Side-chain replacements in a minibinder designed against a DUF952 domain-containing protein

The starting design was a helical minibinder of 90 residues that lay with its first and fourth helices against a DUF952 domain-containing protein from Pirellulaceae. All structures and changes in binding were computed, and none was checked by measurement.

Target: MSGVIYKILPRSVWELAKQDGIFSGHGIDLDDGFIHLSDVSQVGETLERYFMGHDDLLLLEVLTQPLGASLRWEASRNGEKFPHVYGDIPIEAIVTVHQLPLDDQGHHRLPGGLNRVDKGHGN

Starting design: SLEERIVELVQLAVDVRRAYKAGDAERTTELMADFFRENPEFIEEYAEIVAEEAARRSRELSEEELFEMLVKAFPELIRRETVRIARQLQ

Predicted starting complex, target first:
């Protein structure tokens, strides 16, 4: 079973990556020197903490197998481990692109199936 | 395994793109030709992708534009297959 990890980006950034054939990072990824991604359980909180009210966002599903050793799970906020990619992500590893529409409260609607993930029980 | 297939396909798409961007037309063509020799069942889908790309234009394509389109259609073929395999694994 292949694992997947997730990237949240503006649509315009994804369109440029498609032209280039690779995604090399956006925003703080460029400053930090690695691409910040999320596992399935981390997507909702990441949207709430960093993306509340941002429109025209996409949620990319990224296969982990083609990333090899460039993928590292490293401690970030609160000591929780997050997937970081040290290198580019070829667009052929990005297998699903979901839209993230906003509701009236500025929260993003997650695609079906992702709403049932364990978010650490709100601890 | 399906997972090994995904890794192989993604690497092939990366190699084709690198060869093309480096101006190595011979290597670019060789990589694509080797794939179709070993996987002839993909020739029809590849031709369909090329036709779809050509139809998006309202005018004739030069030979140079056609070559570029042929090369760019190959990673798209690969991406479609990786999506299908990934769906089977989920």
């Amino acid at each position: 079973m292949s694992g997947v990890i997730y990237k949240i980006l503006p649509r315009s950034v994804w369109e440029l990556a498609k032209q280039d054939g690779i995604f090399s990072g956006h925003g703080i990824d460029l400053d930090d020197g690695f691409i910040h991604l999320s596992d399935v359980s981390q997507v909702g909180e990441t949207l709430e903490r960093y993306f509340m009210g941002h429109d025209d966002l996409l949620l990319l599903e990224v296969l982990t197998q083609p990333l090899g050793a460039s993928l590292r799970w490293e401690a970030s906020r609160n000591g929780e481990k997050f997937p970081h990619v040290y290198g580019d992500i070829p667009i052929e590893a990005i297998v699903t692109v979901h839209q993230l529409p906003l509701d009236d409260q500025g929260h993003h609607r997650l695609p079906g199936g992702l709403n049932r993930v364990d978010k650490g029980h709100g601890n | 395994s399906l997972e090994e297939r995904i890794v192989e396909l993604v690497q092939l798409a990366v190699d084709v793109r690198r060869a093309y961007k480096a101006g190595d037309a011979e290597r670019t063509t060789e990589l694509m030709a080797d794939f179709f020799r070993e996987n002839p069942e993909f020739i029809e889908e590849y031709a369909e992708i090329v036709a779809e790309e050509a139809a998006r234009r309202s005018r004739e394509l030069s030979e140079e534009e056609l070559f570029e389109m042929l090369v760019k259609a190959f990673p798209e073929l690969i991406r479609r297959e990786t999506v299908r395999i990934a769906r089977q694994l989920q």

On binder helix 1, Ile6, Val7, Val10 and Val14 covered a patch formed by target Leu63, Gln65, Pro66 and Pro90. Binder Arg17 formed a salt bridge with target Glu92, while Arg17 and Lys21 hydrogen-bonded to the backbone of target Gly21 and Asp20, respectively. Helix 4 met target Glu92, Leu63 and Val95. Each variant was compared with the reference, the best design up to that point.

The variant combining Arg17→Gln and Ala86→Met was predicted to bind far less tightly than the reference. It could not be placed reliably on the target. Glutamine lacks the charge that paired with target Glu92, and methionine may have crowded target Leu63 and Val95, but the effects were not separable.

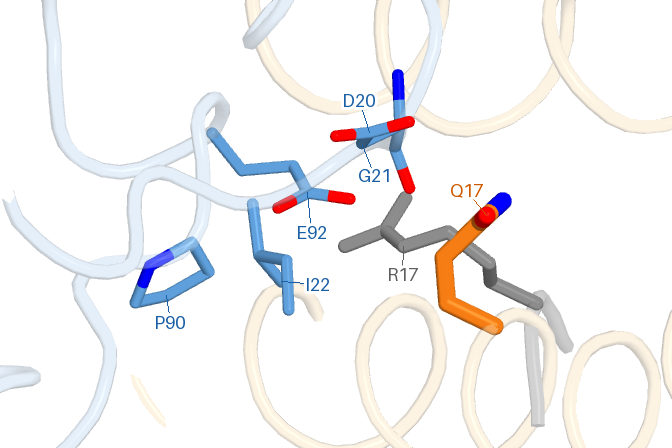
Arg17→Gln near target Gly21 and Glu92, with the old side chain gray, the new one orange and target residues blue. Here and below, any dashes link polar atoms that lie close in one sampled model; a bond that most other predictions lack is treated as absent in the text.

The sequence containing Leu66→Phe bound about as tightly in the model and was not retained. Neither side chain at this helix 4 position made steady contact with the target.

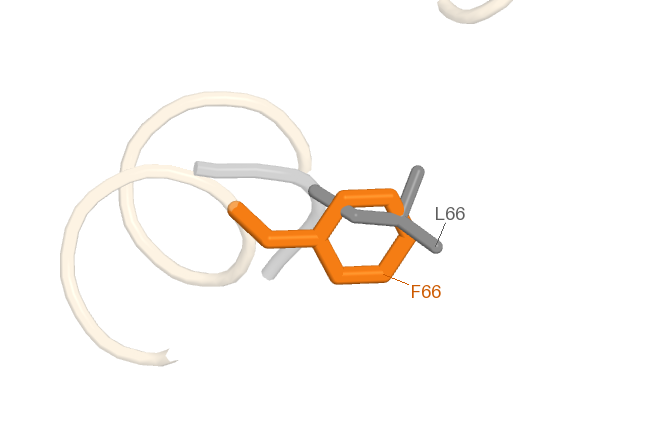
Leu66→Phe, with no target residue close enough to be drawn.

Ile6→Phe with Pro75→Val left the predicted hold on the target far looser. The pose became uncertain. An aromatic ring may have fitted poorly where Ile6 had rested on target Leu63 and Pro66, although the replacement of Pro75, which only grazed target Glu92, could also have contributed.

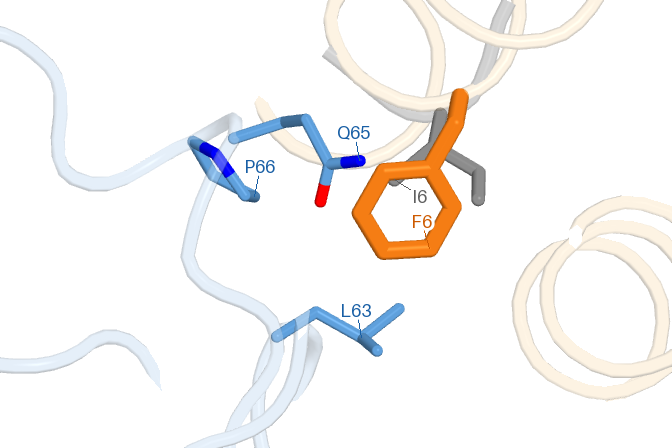
Ile6→Phe near target Leu63, Gln65 and Pro66.

Taken together, Ile6→Leu, Arg17→Gln and Arg79→Lys were expected to weaken binding greatly. Leu6 kept target Leu63 but lost Pro66, and Gln17 had no stable contact. Lys79 gave up arginine's packing on target Glu92 and only brushed target Trp14, Ile91 and Ile94. Support thus thinned on both helices.

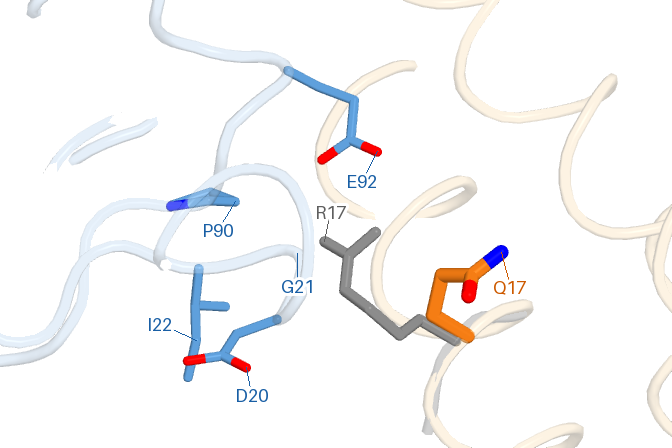
Arg17→Gln near target Gly21, Pro90 and Glu92.

The sequence containing Tyr20→Phe and Pro75→Gly bound more tightly in the calculation and became the reference. The contacts did not explain this: binder position 20 still had no steady partner, and Gly75 skimmed target Glu92 as proline had. An effect on the binder's own fold was possible.

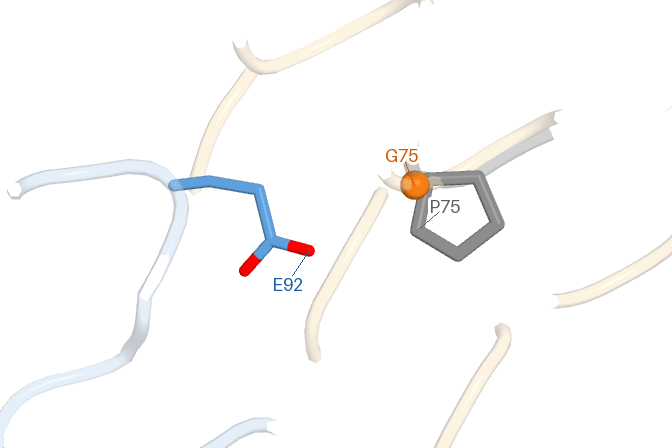
Pro75→Gly beside target Glu92.

Val7→Thr with Arg17→Ile left the modelled hold much looser. No dependable pose emerged. Threonine added polarity where valine had packed on target Gln65, and isoleucine could supply neither the salt bridge to target Glu92 nor the side-chain hydrogen bond to target Gly21.

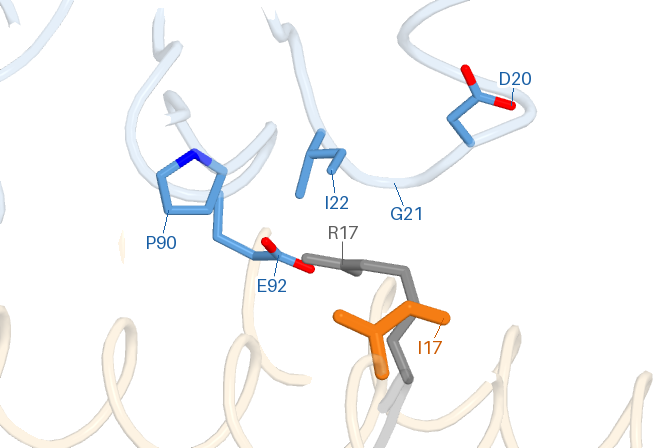
Arg17→Ile near target Gly21 and Glu92.

The variant carrying Glu3→Asn, Arg17→Val and Arg79→Leu was predicted to bind far less tightly. Its placement was unresolved. It shortened the side chain lying against target Gln65 and removed two positive charges near target Glu92, which plausibly left that acidic residue poorly compensated.

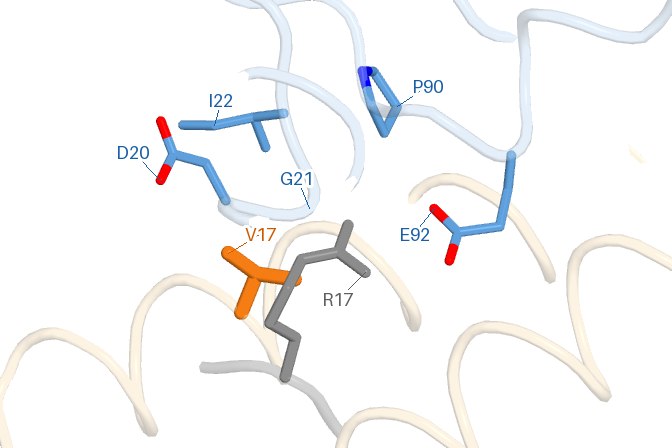
Arg17→Val near target Gly21 and Glu92.

The sequence containing Arg79→His alone was computed to bind more tightly and became the reference. Histidine preserved the packing on target Glu92 and added hydrogen bonds to the backbone of target Ile91 and Ile94, although binder Ile78 lost its contact with Glu92. The compact ring probably presented its nitrogens at a suitable distance from that backbone.

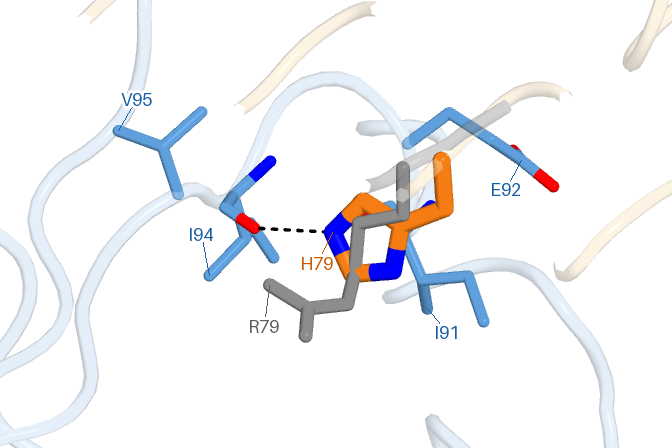
Arg79→His near target Ile91, Glu92 and Ile94.

Lys21→Arg with Gln90→Arg left the predicted hold tighter, and both were carried forward. Arg21 maintained the hydrogen bond to the backbone of target Asp20. At the binder's C terminus, where glutamine had no lasting partner, Arg90 formed a salt bridge with target Glu61 and a hydrogen bond to target Thr96. Binder Ile78 regained target Glu92, and His79 packed on target Ile91. Neither replacement was tested singly.

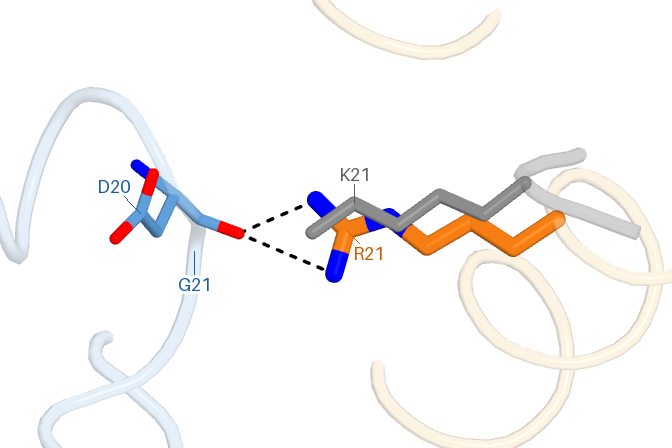
Lys21→Arg near target Asp20 and Gly21.

The variant combining Val10→Ile and Arg17→Trp was expected to bind far less tightly. It yielded no trustworthy pose. Isoleucine added bulk to a position already touching target Pro66, Pro90 and Glu92, while tryptophan replaced the charged partner of Glu92 with a large neutral ring.

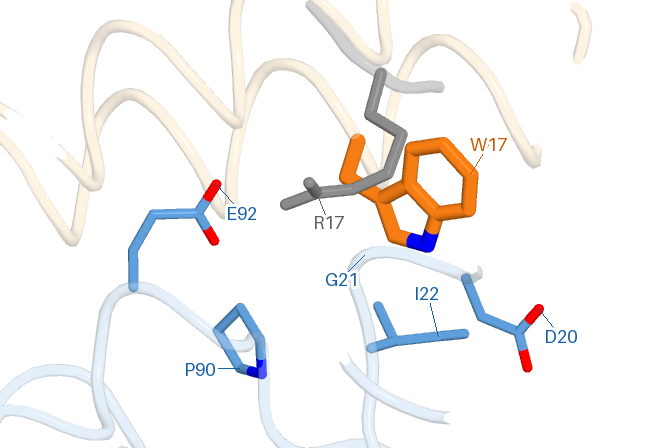
Arg17→Trp near target Gly21, Pro90 and Glu92.

The sequence containing Thr82→Trp bound far more loosely in the model. The complex was no longer well defined. Thr82 had packed on target Glu92 and hydrogen-bonded to its backbone, so this close approach probably needed a small hydroxyl-bearing residue and had no room for an indole.

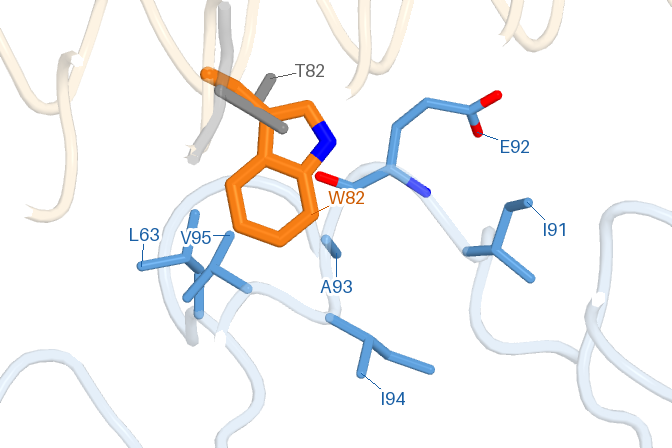
Thr82→Trp, laid onto the earlier design's pose, near target Leu63, Glu92 and Val95.

Ala13→Pro with Arg17→Asn left the computed hold looser. Pro13 still packed on target Glu92, though proline tends to distort a helix, and Asn17 lost arginine's contacts with target Gly21 and Glu92. Binder Val7 gained target Pro66 as Ile6 lost it, and Val10 gained target Ala93, suggesting that helix 1 had shifted.

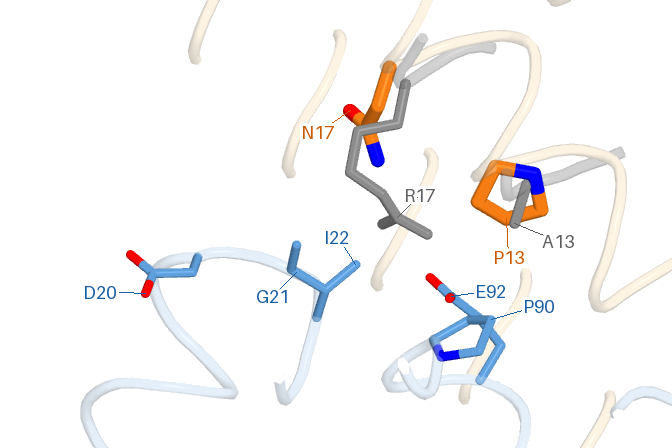
Ala13→Pro and Arg17→Asn near target Gly21, Pro90 and Glu92.

Taken together, Ile6→Leu and Arg17→Lys were predicted to weaken binding greatly. Lys17 kept the salt bridge to target Glu92 and hydrogen-bonded to the backbone of target Gly21, but no longer packed on it. Leu6 again missed target Pro66. Preserving the charge was therefore insufficient in this pairing, and the shape of either side chain may have mattered.

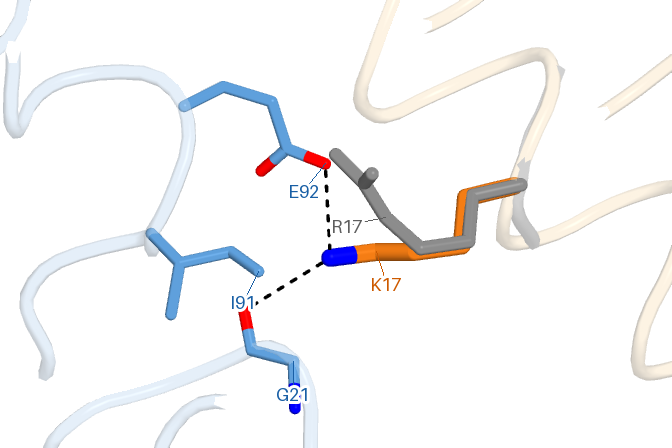
Arg17→Lys near target Gly21, Ile91 and Glu92, with the old binder laid onto the new pose.

The sequence containing Val14→Ile and Ile78→His was modelled as binding much more loosely. Its position on the target was uncertain. Val14 had lain against target Pro90 and Ile78 against target Glu92, so either added bulk at the former or a polar ring at the latter could have spoiled the fit.

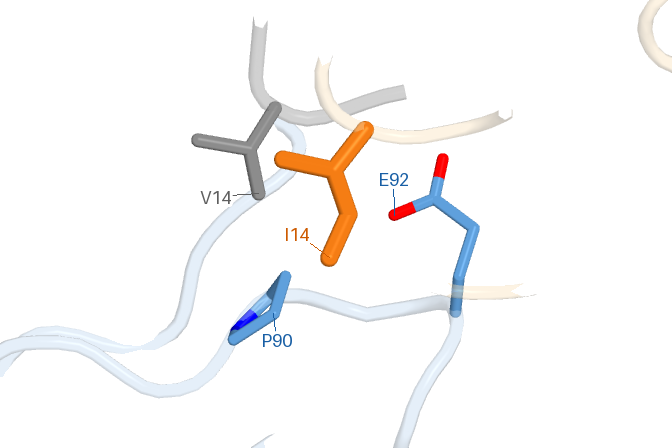
Val14→Ile near target Pro90 and Glu92.

Gln11→Ala, Arg80→Gln and Val83→Ile together left the predicted hold tighter, and this variant became the reference. Binder positions 11 and 80 had no steady target contact before or after. Ile83 packed on target Val95 as valine had, perhaps covering that nonpolar strand residue more fully, but the gain could not be assigned to one replacement.

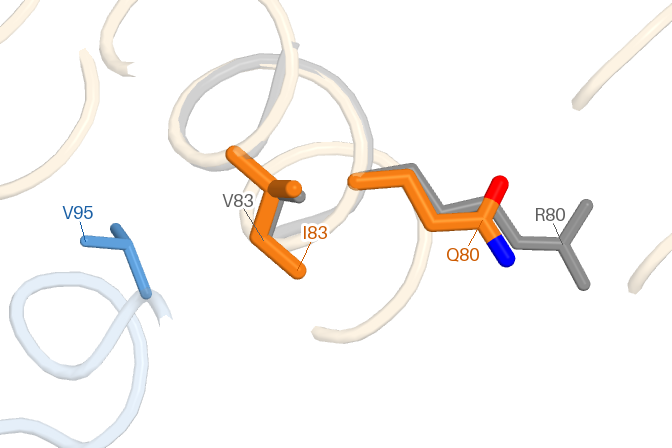
Arg80→Gln and Val83→Ile with target Val95.

The variant carrying Arg21→Lys and Thr82→Lys was expected to bind far less tightly. No reliable pose was found. Lysine at binder position 21 had bonded to target Asp20 in earlier designs, so the likelier cause was the long, charged Lys82 replacing the threonine that bonded to the backbone of target Glu92.

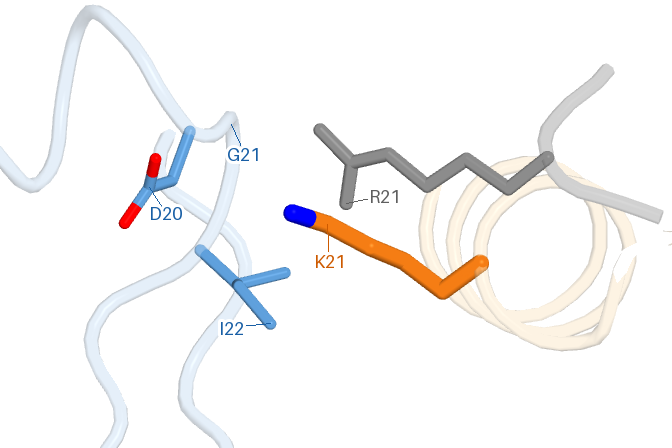
Arg21→Lys near target Asp20, Gly21 and Ile22.

The sequence containing Glu3→Ile, Val7→Pro and Val10→Ala bound far more loosely in the calculation. Ile3 packed on target Gln65, which glutamate had only grazed, and Pro7 kept valine's contact there. Ala10, however, retained only target Pro66, losing Pro90 and Glu92. Reduced packing and a proline within helix 1 were both plausible causes.

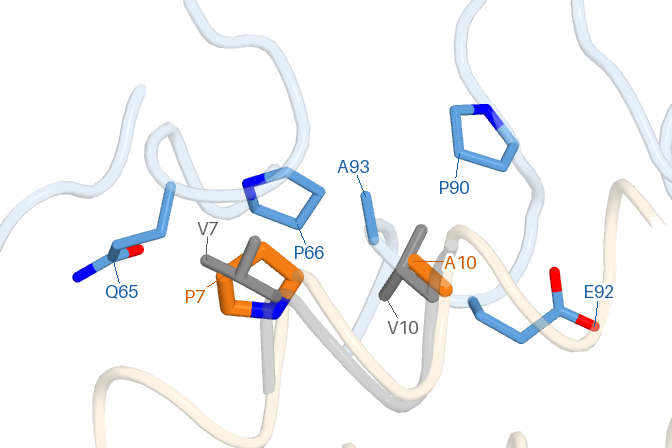
Val7→Pro and Val10→Ala near target Gln65, Pro66, Pro90 and Glu92.

Glu3→Gln left the predicted hold about as it was, and the reference was kept. Both side chains made only marginal contact with target Gln65, suggesting that charge mattered little at this edge.

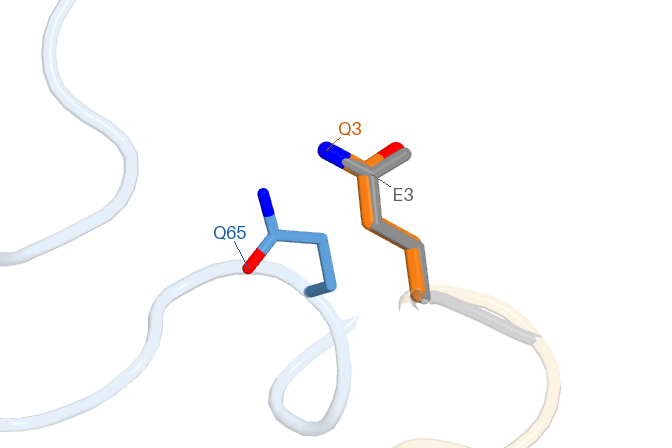
Glu3→Gln beside target Gln65.

The best design overall carried Gln11→Ala, Tyr20→Phe, Lys21→Arg, Pro75→Gly, Arg79→His, Arg80→Gln, Val83→Ile and Gln90→Arg. It was predicted to bind far more tightly than the starting design, with a confidently modelled interface, although the earlier contacts of binder Arg90 were not evident in it.

Final design: SLEERIVELVALAVDVRRAFRAGDAERTTELMADFFRENPEFIEEYAEIVAEEAARRSRELSEEELFEMLVKAFGELIHQETIRIARQLR

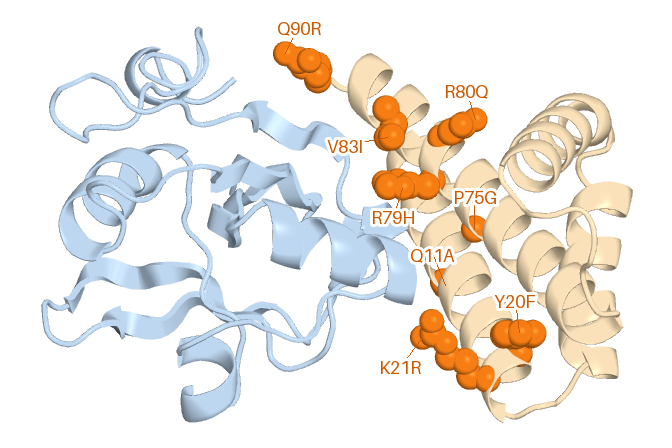
The final complex, with the target pale blue, the binder pale orange and side chains that differ from the start shown as orange spheres.

Overall, the predictions favored a binder that surrounded target Glu92, with Arg17 supplying the countercharge, Thr82 bonding to its backbone, and Val10, Ala13 and Ile78 packing against it. They also favored hydrogen bonds to nearby target backbone, from His79 to Ile91 and Ile94 and from Arg21 to Asp20. The remaining surface appeared to suit closely fitted aliphatic residues: binder Ile6, Val7 and Val14 along target Leu63, Gln65, Pro66 and Pro90, and binder Ile83 and Ala86 at target Val95.

The predictions argued against large residues at binder position 82 and against any replacement of Arg17, although Arg17 was never changed alone. Variants with altered shapes at binder positions 6, 10 or 14, or with proline in helix 1, also fared poorly, again only in combination with other replacements.